# A minibinder against 7,8-dihydroneopterin aldolase

The starting design was a 75-residue minibinder that lay against its target, the folate-pathway enzyme 7,8-dihydroneopterin aldolase, through two helices and the loop between them. All structures and binding outcomes here were computed, not measured at the bench.

Target sequence: MSDTIFIKGLLMHARHGVMEHEAEVGQRFVIDLELTIDLSESSRTDKLIDTVSYSDVVTSASQAFKGQNYYLLERAAGAVADAVLRDFARVEAVKVTIHKPHAPIAAIFDDVGVVITRRRA

Starting binder sequence: MNWRRALEIIADHADELDSGVDDESYYAALEFYLIMKRSPDNPSSGEMERALSLLRFLAEKVGVDYEEAKRALLQ

The two are predicted to dock like this:
Amino acid sequence: MSDTIFIKGLLMHARHGVMEHEAEVGQRFVIDLELTIDLSESSRTDKLIDTVSYSDVVTSASQAFKGQNYYLLERAAGAVADAVLRDFARVEAVKVTIHKPHAPIAAIFDDVGVVITRRRA
Amino acid sequence: MNWRRALEIIADHADELDSGVDDESYYAALEFYLIMKRSPDNPSSGEMERALSLLRFLAEKVGVDYEEAKRALLQ
């Protein structure tokens, strides 16, 4: 299946990381979501019941991402992926990208992050 | 002084509203943190002036009253 719903550039302030200043100051994260979902029915019927609301996806992902602080970015990404699969039965797979451009690394870079892909069994 | 409380007020507002997430706000918050962590109870007059300037900027960015944040700092 190649049909997708996506959200790109979802900005959040959160406190994930292992460093003291990350827990106390927080930083900007950017979340991208790509949901593998069959849109053949909703694209014909124009009915909301036949699809997944990307507004509801944003709410679910945001709550999972900010619901607690994680040391590992991939753990936060995993929490988001699990929440999307749990909350939206029509979603077959989810690709979660989390960008952490202010990661406390002694290097010059534009961006760093993780990508997690999870599939419904 | 309770600089951790002042910073907590700023950061909690940023968390709650997802405000102040631009680069300038992040670096201002980090600079405030580093100044106060280095000199938590006896900052120089220059350090204090800079810290208060950063606190005012941050408070405005996240929608917190500067005087509230300043009161928390000076307790």

On the binder's first helix, R4 formed salt bridges with target E20 and E24, L7 rested against E24, and A14 lay against target H13. Binder D12 and D15 both paired with target R15, and D15 also hydrogen-bonded to target H13 and K66. In the loop, D18 reached the backbone of target H13 and the charge of K66, while V21 sat against target L11, H13 and R28.

On the second helix, D23, Y26 and Y27 gathered around target H102. Farther along, L30 and Y33 covered target H21, and K37 paired with target E20. Each trial was built on and compared with the best design so far, called the reference.

## The first helix and the connecting loop

Trial 1 gave the binder S19V, and the predicted result was a loss of binding. The loop serine had made no lasting contact with the target, and the valine variant could not be placed reliably, so the contacts did not explain the loss.

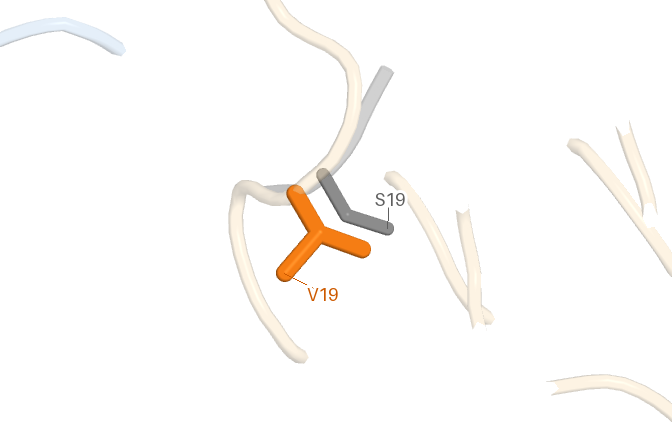
Binder S19V, with the old side chain in gray and the new one in orange; target residues, blue in close-ups, are too distant to appear here. Here and below, any dashes link polar atoms that lie close in one sampled model; a bond that most other predictions lack is treated as absent in the text.

In trial 2, the H13A variant was a weaker binder than the reference by prediction. The binder's own H13, on the first helix, had no consistent partner on the target, and no clear bound arrangement emerged with alanine. Again the contacts offered no reason.

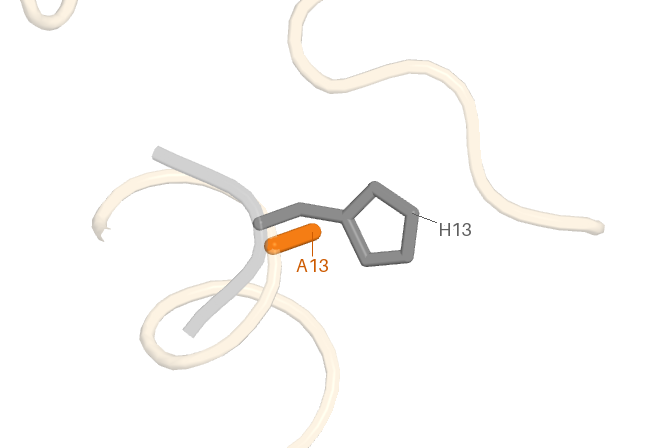
Binder H13A, with no target residue near enough to be drawn.

Trial 3 combined W3Y, D15S and D18F, and the modelled variant seemed to bind less strongly than the reference. W3 had only grazed target E24, but the aspartates had supplied salt bridges and hydrogen bonds around target H13, R15 and K66. The variant's placement was uncertain. Removing acids from a basic patch was a plausible cause, though no mutation was isolated.

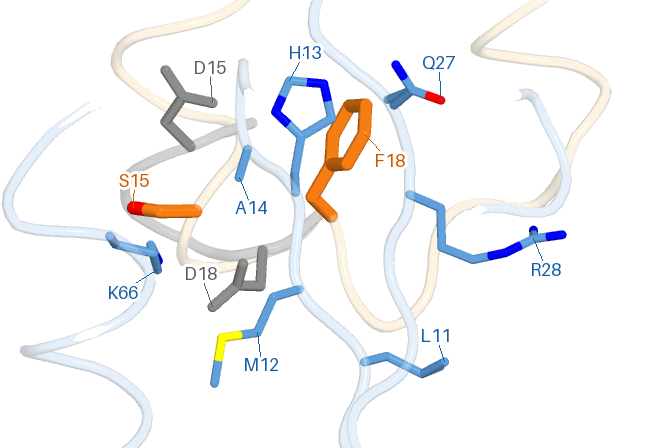
Binder D15S and D18F laid onto the earlier design's pose, with target L11, M12, H13, A14, Q27, R28 and K66.

Trial 4 evaluated A11S, which gave a looser predicted binder than the reference. A11, on the first helix, had lightly touched target H13, R15, E24 and V25. Serine adds only a hydroxyl, and without a dependable model of the complex its cost went unexplained. The starting design remained the reference.

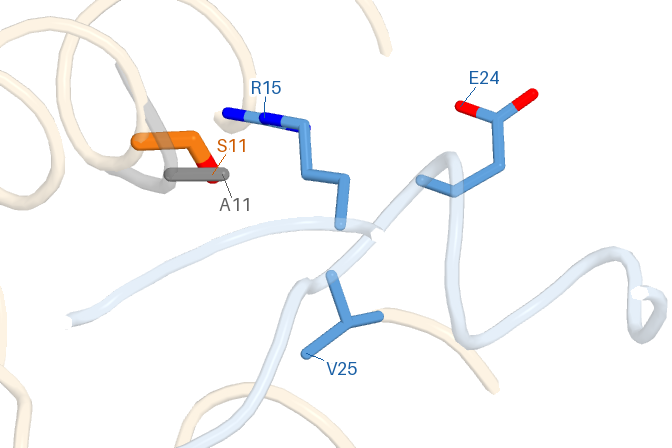
Binder A11S beside target R15, E24 and V25.

## The helices facing target E24 and H102

When the binder took on A11Q, Y26L and A29W in trial 5, the computed result was a large loss of binding. Y26 had rested against target Q27 and H102, while both alanines had skimmed V25. The variant found no well-defined position. Losing the aromatic ring or crowding the interface with larger side chains could each have contributed.

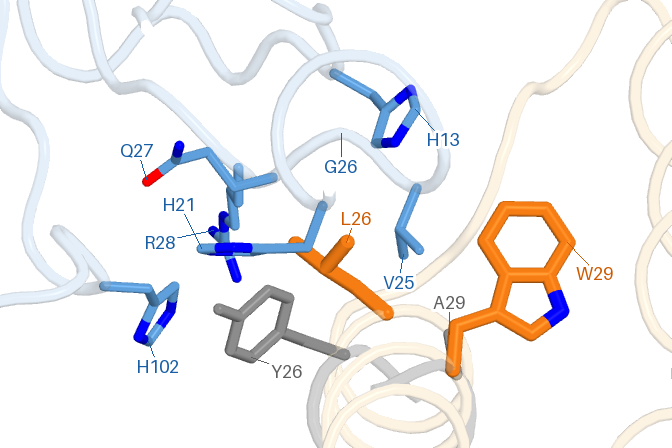
Binder Y26L and A29W with target H13, H21, V25, G26, Q27, R28 and H102.

The R4F, A14E and A29S variant of trial 6 was predicted to be a weaker binder than the reference. Phenylalanine could not reproduce the salt bridges from R4 to target E20 and E24, and the other mutations put polar groups where methyl groups had met target H13 and V25. The new contacts were unresolved, so the lost charge pairing was only one possible cause.

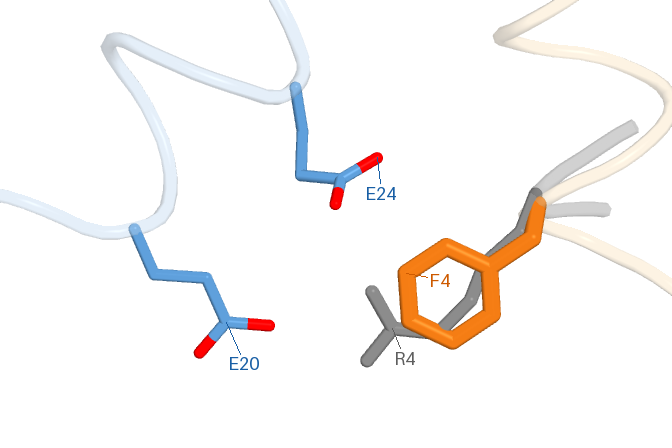
Binder R4F beside target E20 and E24.

In trial 7, the Y27I variant appeared in the calculations to bind less strongly than the reference. Y27, on the second helix, had leaned against target H102, and the isoleucine variant had no trustworthy placement. A flat aromatic ring probably covered the histidine better than a shorter, branched side chain could.

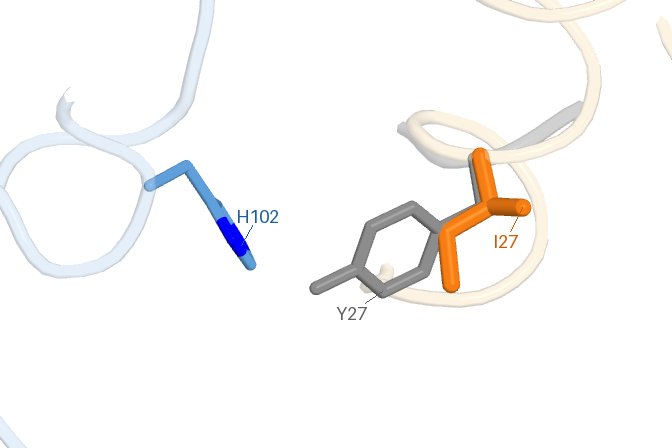
Binder Y27I beside target H102.

Trial 8 tested L7P, D22V and Y27L, and the resulting binder was predicted to be far looser than the reference. L7 had lain against target E24, D22 had brushed R28, and Y27 had met H102. No convincing complex emerged. Proline lacks the backbone NH that a helix relies on and may have distorted the first helix, but the other mutations could have shared the blame. The reference was still the starting design.

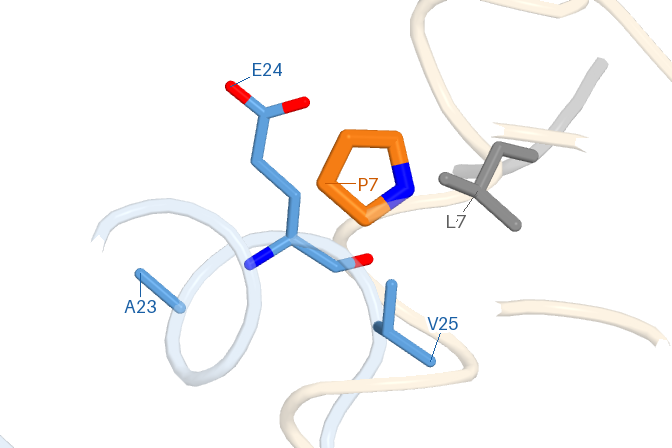
Binder L7P laid onto the earlier design's pose, with target A23, E24 and V25.

## Along target V25 to R28

With R5E, A11S and S19V in trial 9, the predicted result was a large improvement in binding. Where A11 had made only glancing contact, S11 hydrogen-bonded to the backbone of target V25. V19 just reached target H13, and position 5 had no regular target contact before or after. Elsewhere, binder E8 gained a salt bridge to target R15, and L7 lost its packing against E24.

A11S and S19V had each done worse alone, so the gain depended on R5E or on the combination. The charge reversal might have shifted how the first helix settled, but it was never tried separately. All three mutations were carried forward in the new reference.

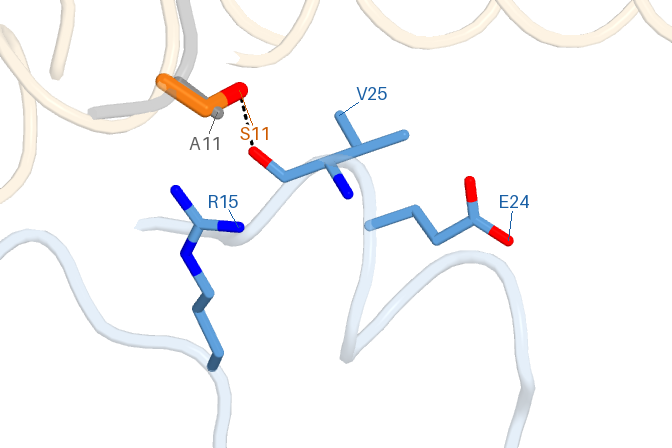
Binder A11S with target R15, E24 and V25.

The S11Y, D23W and Y26Q variant of trial 10 was computed to be a much weaker binder than the reference. S11 had bonded to the backbone of target V25, D23 had paired with R28 and bonded to H102, and Y26 had covered Q27 and H102. The variant could not be positioned with confidence. Bulky rings were probably poor substitutes for the short polar groups, and glutamine for the tyrosine.

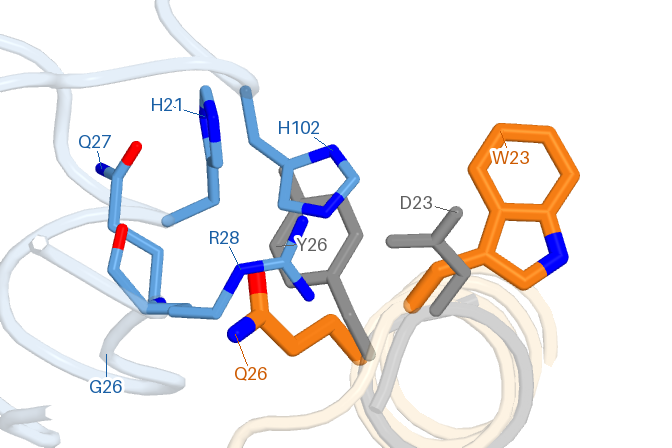
Binder Y26Q and D23W laid onto the earlier design's pose, with target H21, G26, Q27, R28 and H102.

In trial 11, the modelled D22P variant seemed to bind far less strongly than the reference. D22 had made only marginal contact with target R28, too little to explain the drop, and the variant's binding mode was unclear. Proline may have restricted the loop just ahead of the second helix, disturbing its neighbors V21 and D23.

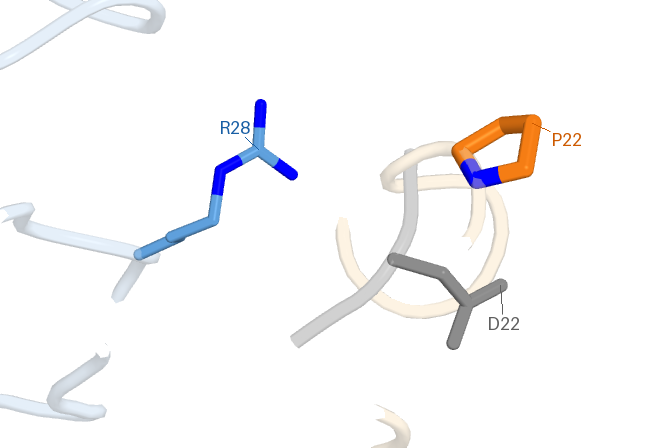
Binder D22P laid onto the earlier design's pose, near target R28.

Trial 12 examined Y26W, which yielded a far looser predicted binder than the reference. The tyrosine had fitted against target Q27 and H102, whereas tryptophan gave no settled arrangement. Being aromatic was evidently not enough, and the size or shape of tyrosine, or its hydroxyl, may have mattered. The trial 9 design stayed as the reference.

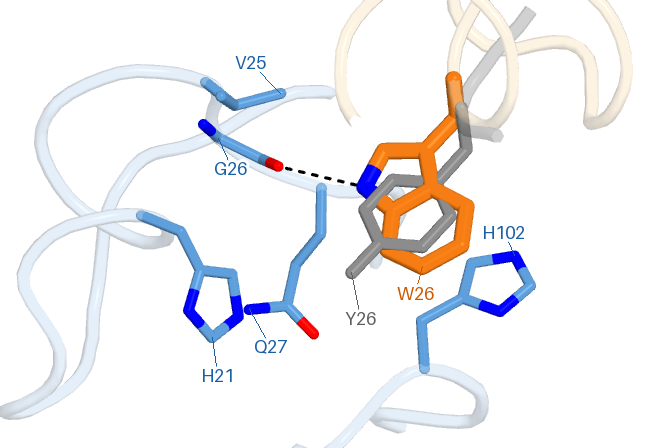
Binder Y26W with target H21, V25, G26, Q27 and H102.

## Around target R15 and V25

Giving the binder D12N in trial 13 resulted in an improvement in predicted binding. On the first helix, the salt bridge from D12 to target R15 became a hydrogen bond from N12. Binder E8 and D15 already paired with that arginine, so a neutral amide may have kept the contact while easing repulsion among neighboring acids. D12N joined the reference.

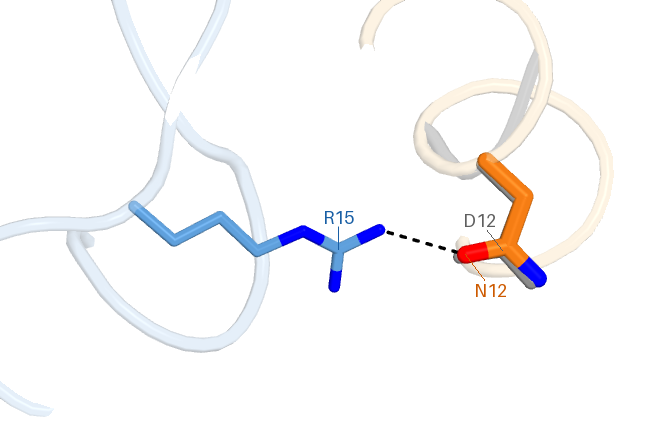
Binder D12N beside target R15.

The A29G variant of trial 14 was a stronger binder than the reference by computation. Alanine and glycine alike only skimmed target V25, but binder D15 gained packing against target R15, as did Y33 against E20. Glycine usually costs a helix some stability, yet removing the methyl group here may have let the second helix seat more closely. A29G was carried forward.

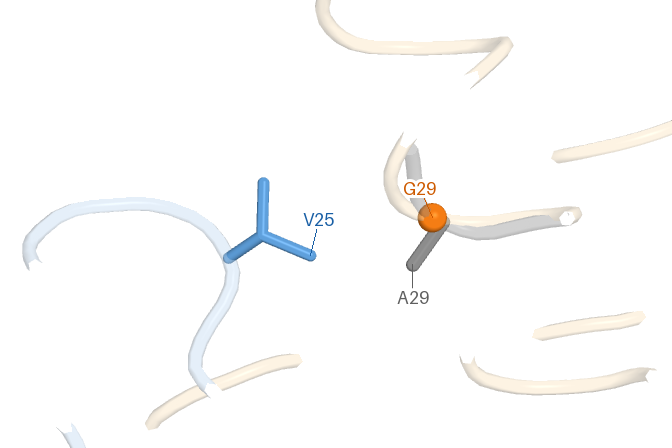
Binder A29G beside target V25.

Trial 15 brought together S11A, G20L and G29Q, and the variant was expected to bind much less strongly than the reference. Alanine lacked the hydroxyl of S11, which by then bonded to the backbone of target E24 and V25. The glycines had sat at the edge of target H13 and V25, where larger residues might not fit. No reliable complex was obtained, and the effects could not be separated.

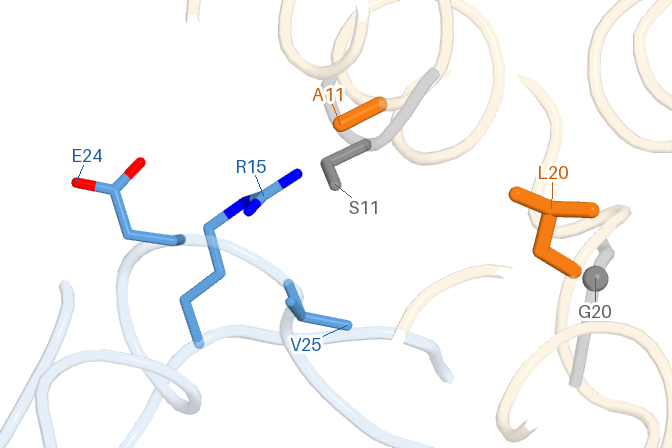
Binder S11A and G20L with target R15, E24 and V25.

## Around target H13 and K66

Trial 16 assessed D18N, and the resulting binder was predicted to be about as tight as the reference. Like the loop aspartate, N18 lay against target M12 and bonded to the backbone of target H13, while the salt bridge to K66 became a hydrogen bond. Shape and hydrogen bonding appeared to matter more than charge here. The reference kept D18.

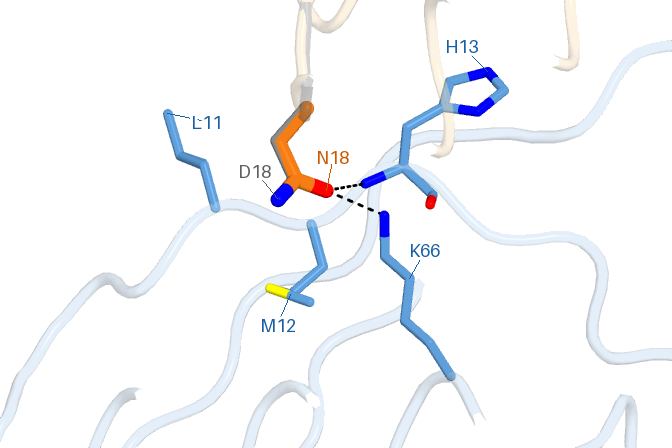
Binder D18N with target L11, M12, H13 and K66.

When D15S, D18F and G29Y were introduced in trial 17, the result was a large predicted loss of binding. The aspartates had engaged target M12, H13, R15 and K66, and G29 had lain near V25. Where the variant would sit was uncertain. As in trial 3, the polar network was probably broken, and tyrosine may have added crowding.

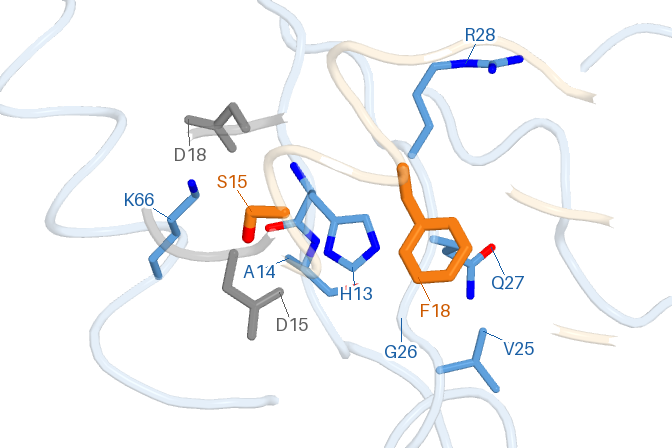
Binder D18F and D15S laid onto the earlier design's pose, with target H13, A14, V25, G26, Q27, R28 and K66.

In trial 18, the D15L variant was modelled as a far weaker binder than the reference. D15 had hydrogen-bonded to target H13, lain along R15 in a salt bridge, and bonded through its backbone to K66. The leucine variant had no credible placement. Leucine is similar in shape but offers neither charge nor side-chain hydrogen bonds, which likely accounted for the loss.

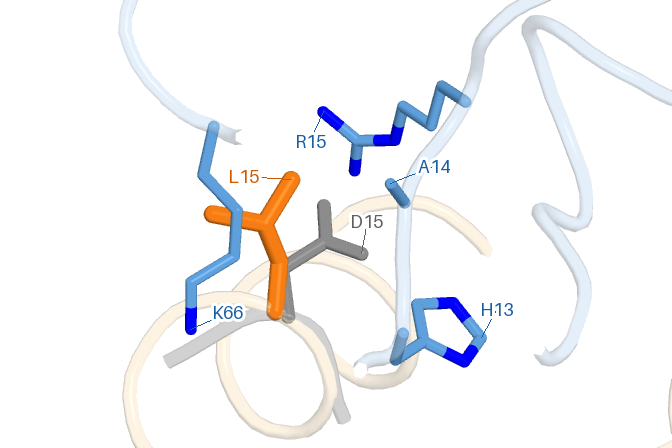
Binder D15L with target H13, A14, R15 and K66.

## The whole interface

The best design was that of trial 14, carrying R5E, A11S, D12N, S19V and A29G. It was predicted to bind far better than the start, with a confidently modelled interface in which L7 again rested against target E24.

Final binder sequence: MNWREALEIISNHADELDVGVDDESYYAGLEFYLIMKRSPDNPSSGEMERALSLLRFLAEKVGVDYEEAKRALLQ

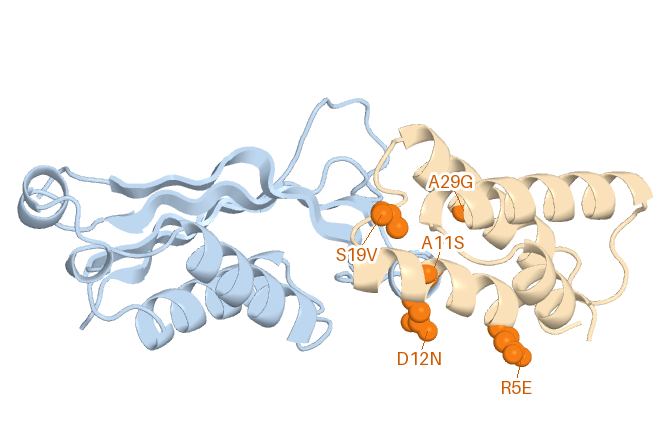
The final complex, with the target in pale blue, the binder in pale orange and the side chains that differ from the start as orange spheres.

The predictions favored a polar network around target H13, R15 and K66. Its clearest requirement was aspartate at binder position 15. Asparagine was preferred at 12, with E8 also pairing with R15, and either aspartate or asparagine served at 18. Serine at 11 reached the target backbone but was favored only in company with E5 and V19.

On the second helix, the predictions favored tyrosine at 26 and 27 against target H102, and glycine over alanine at 29. Binder R4 and K37 matched the acidic patch at target E20 and E24, V21 and D23 held R28, and L30 and Y33 covered H21, though none of these was tested alone.

The single mutations to avoid were leucine at 15, proline at 22, tryptophan at 26, isoleucine at 27 and, for no evident reason, alanine at binder position 13. Proline in the first helix and bulky side chains at 11, 18, 20, 23 or 29 were also disfavored, on the less certain evidence of combined mutations.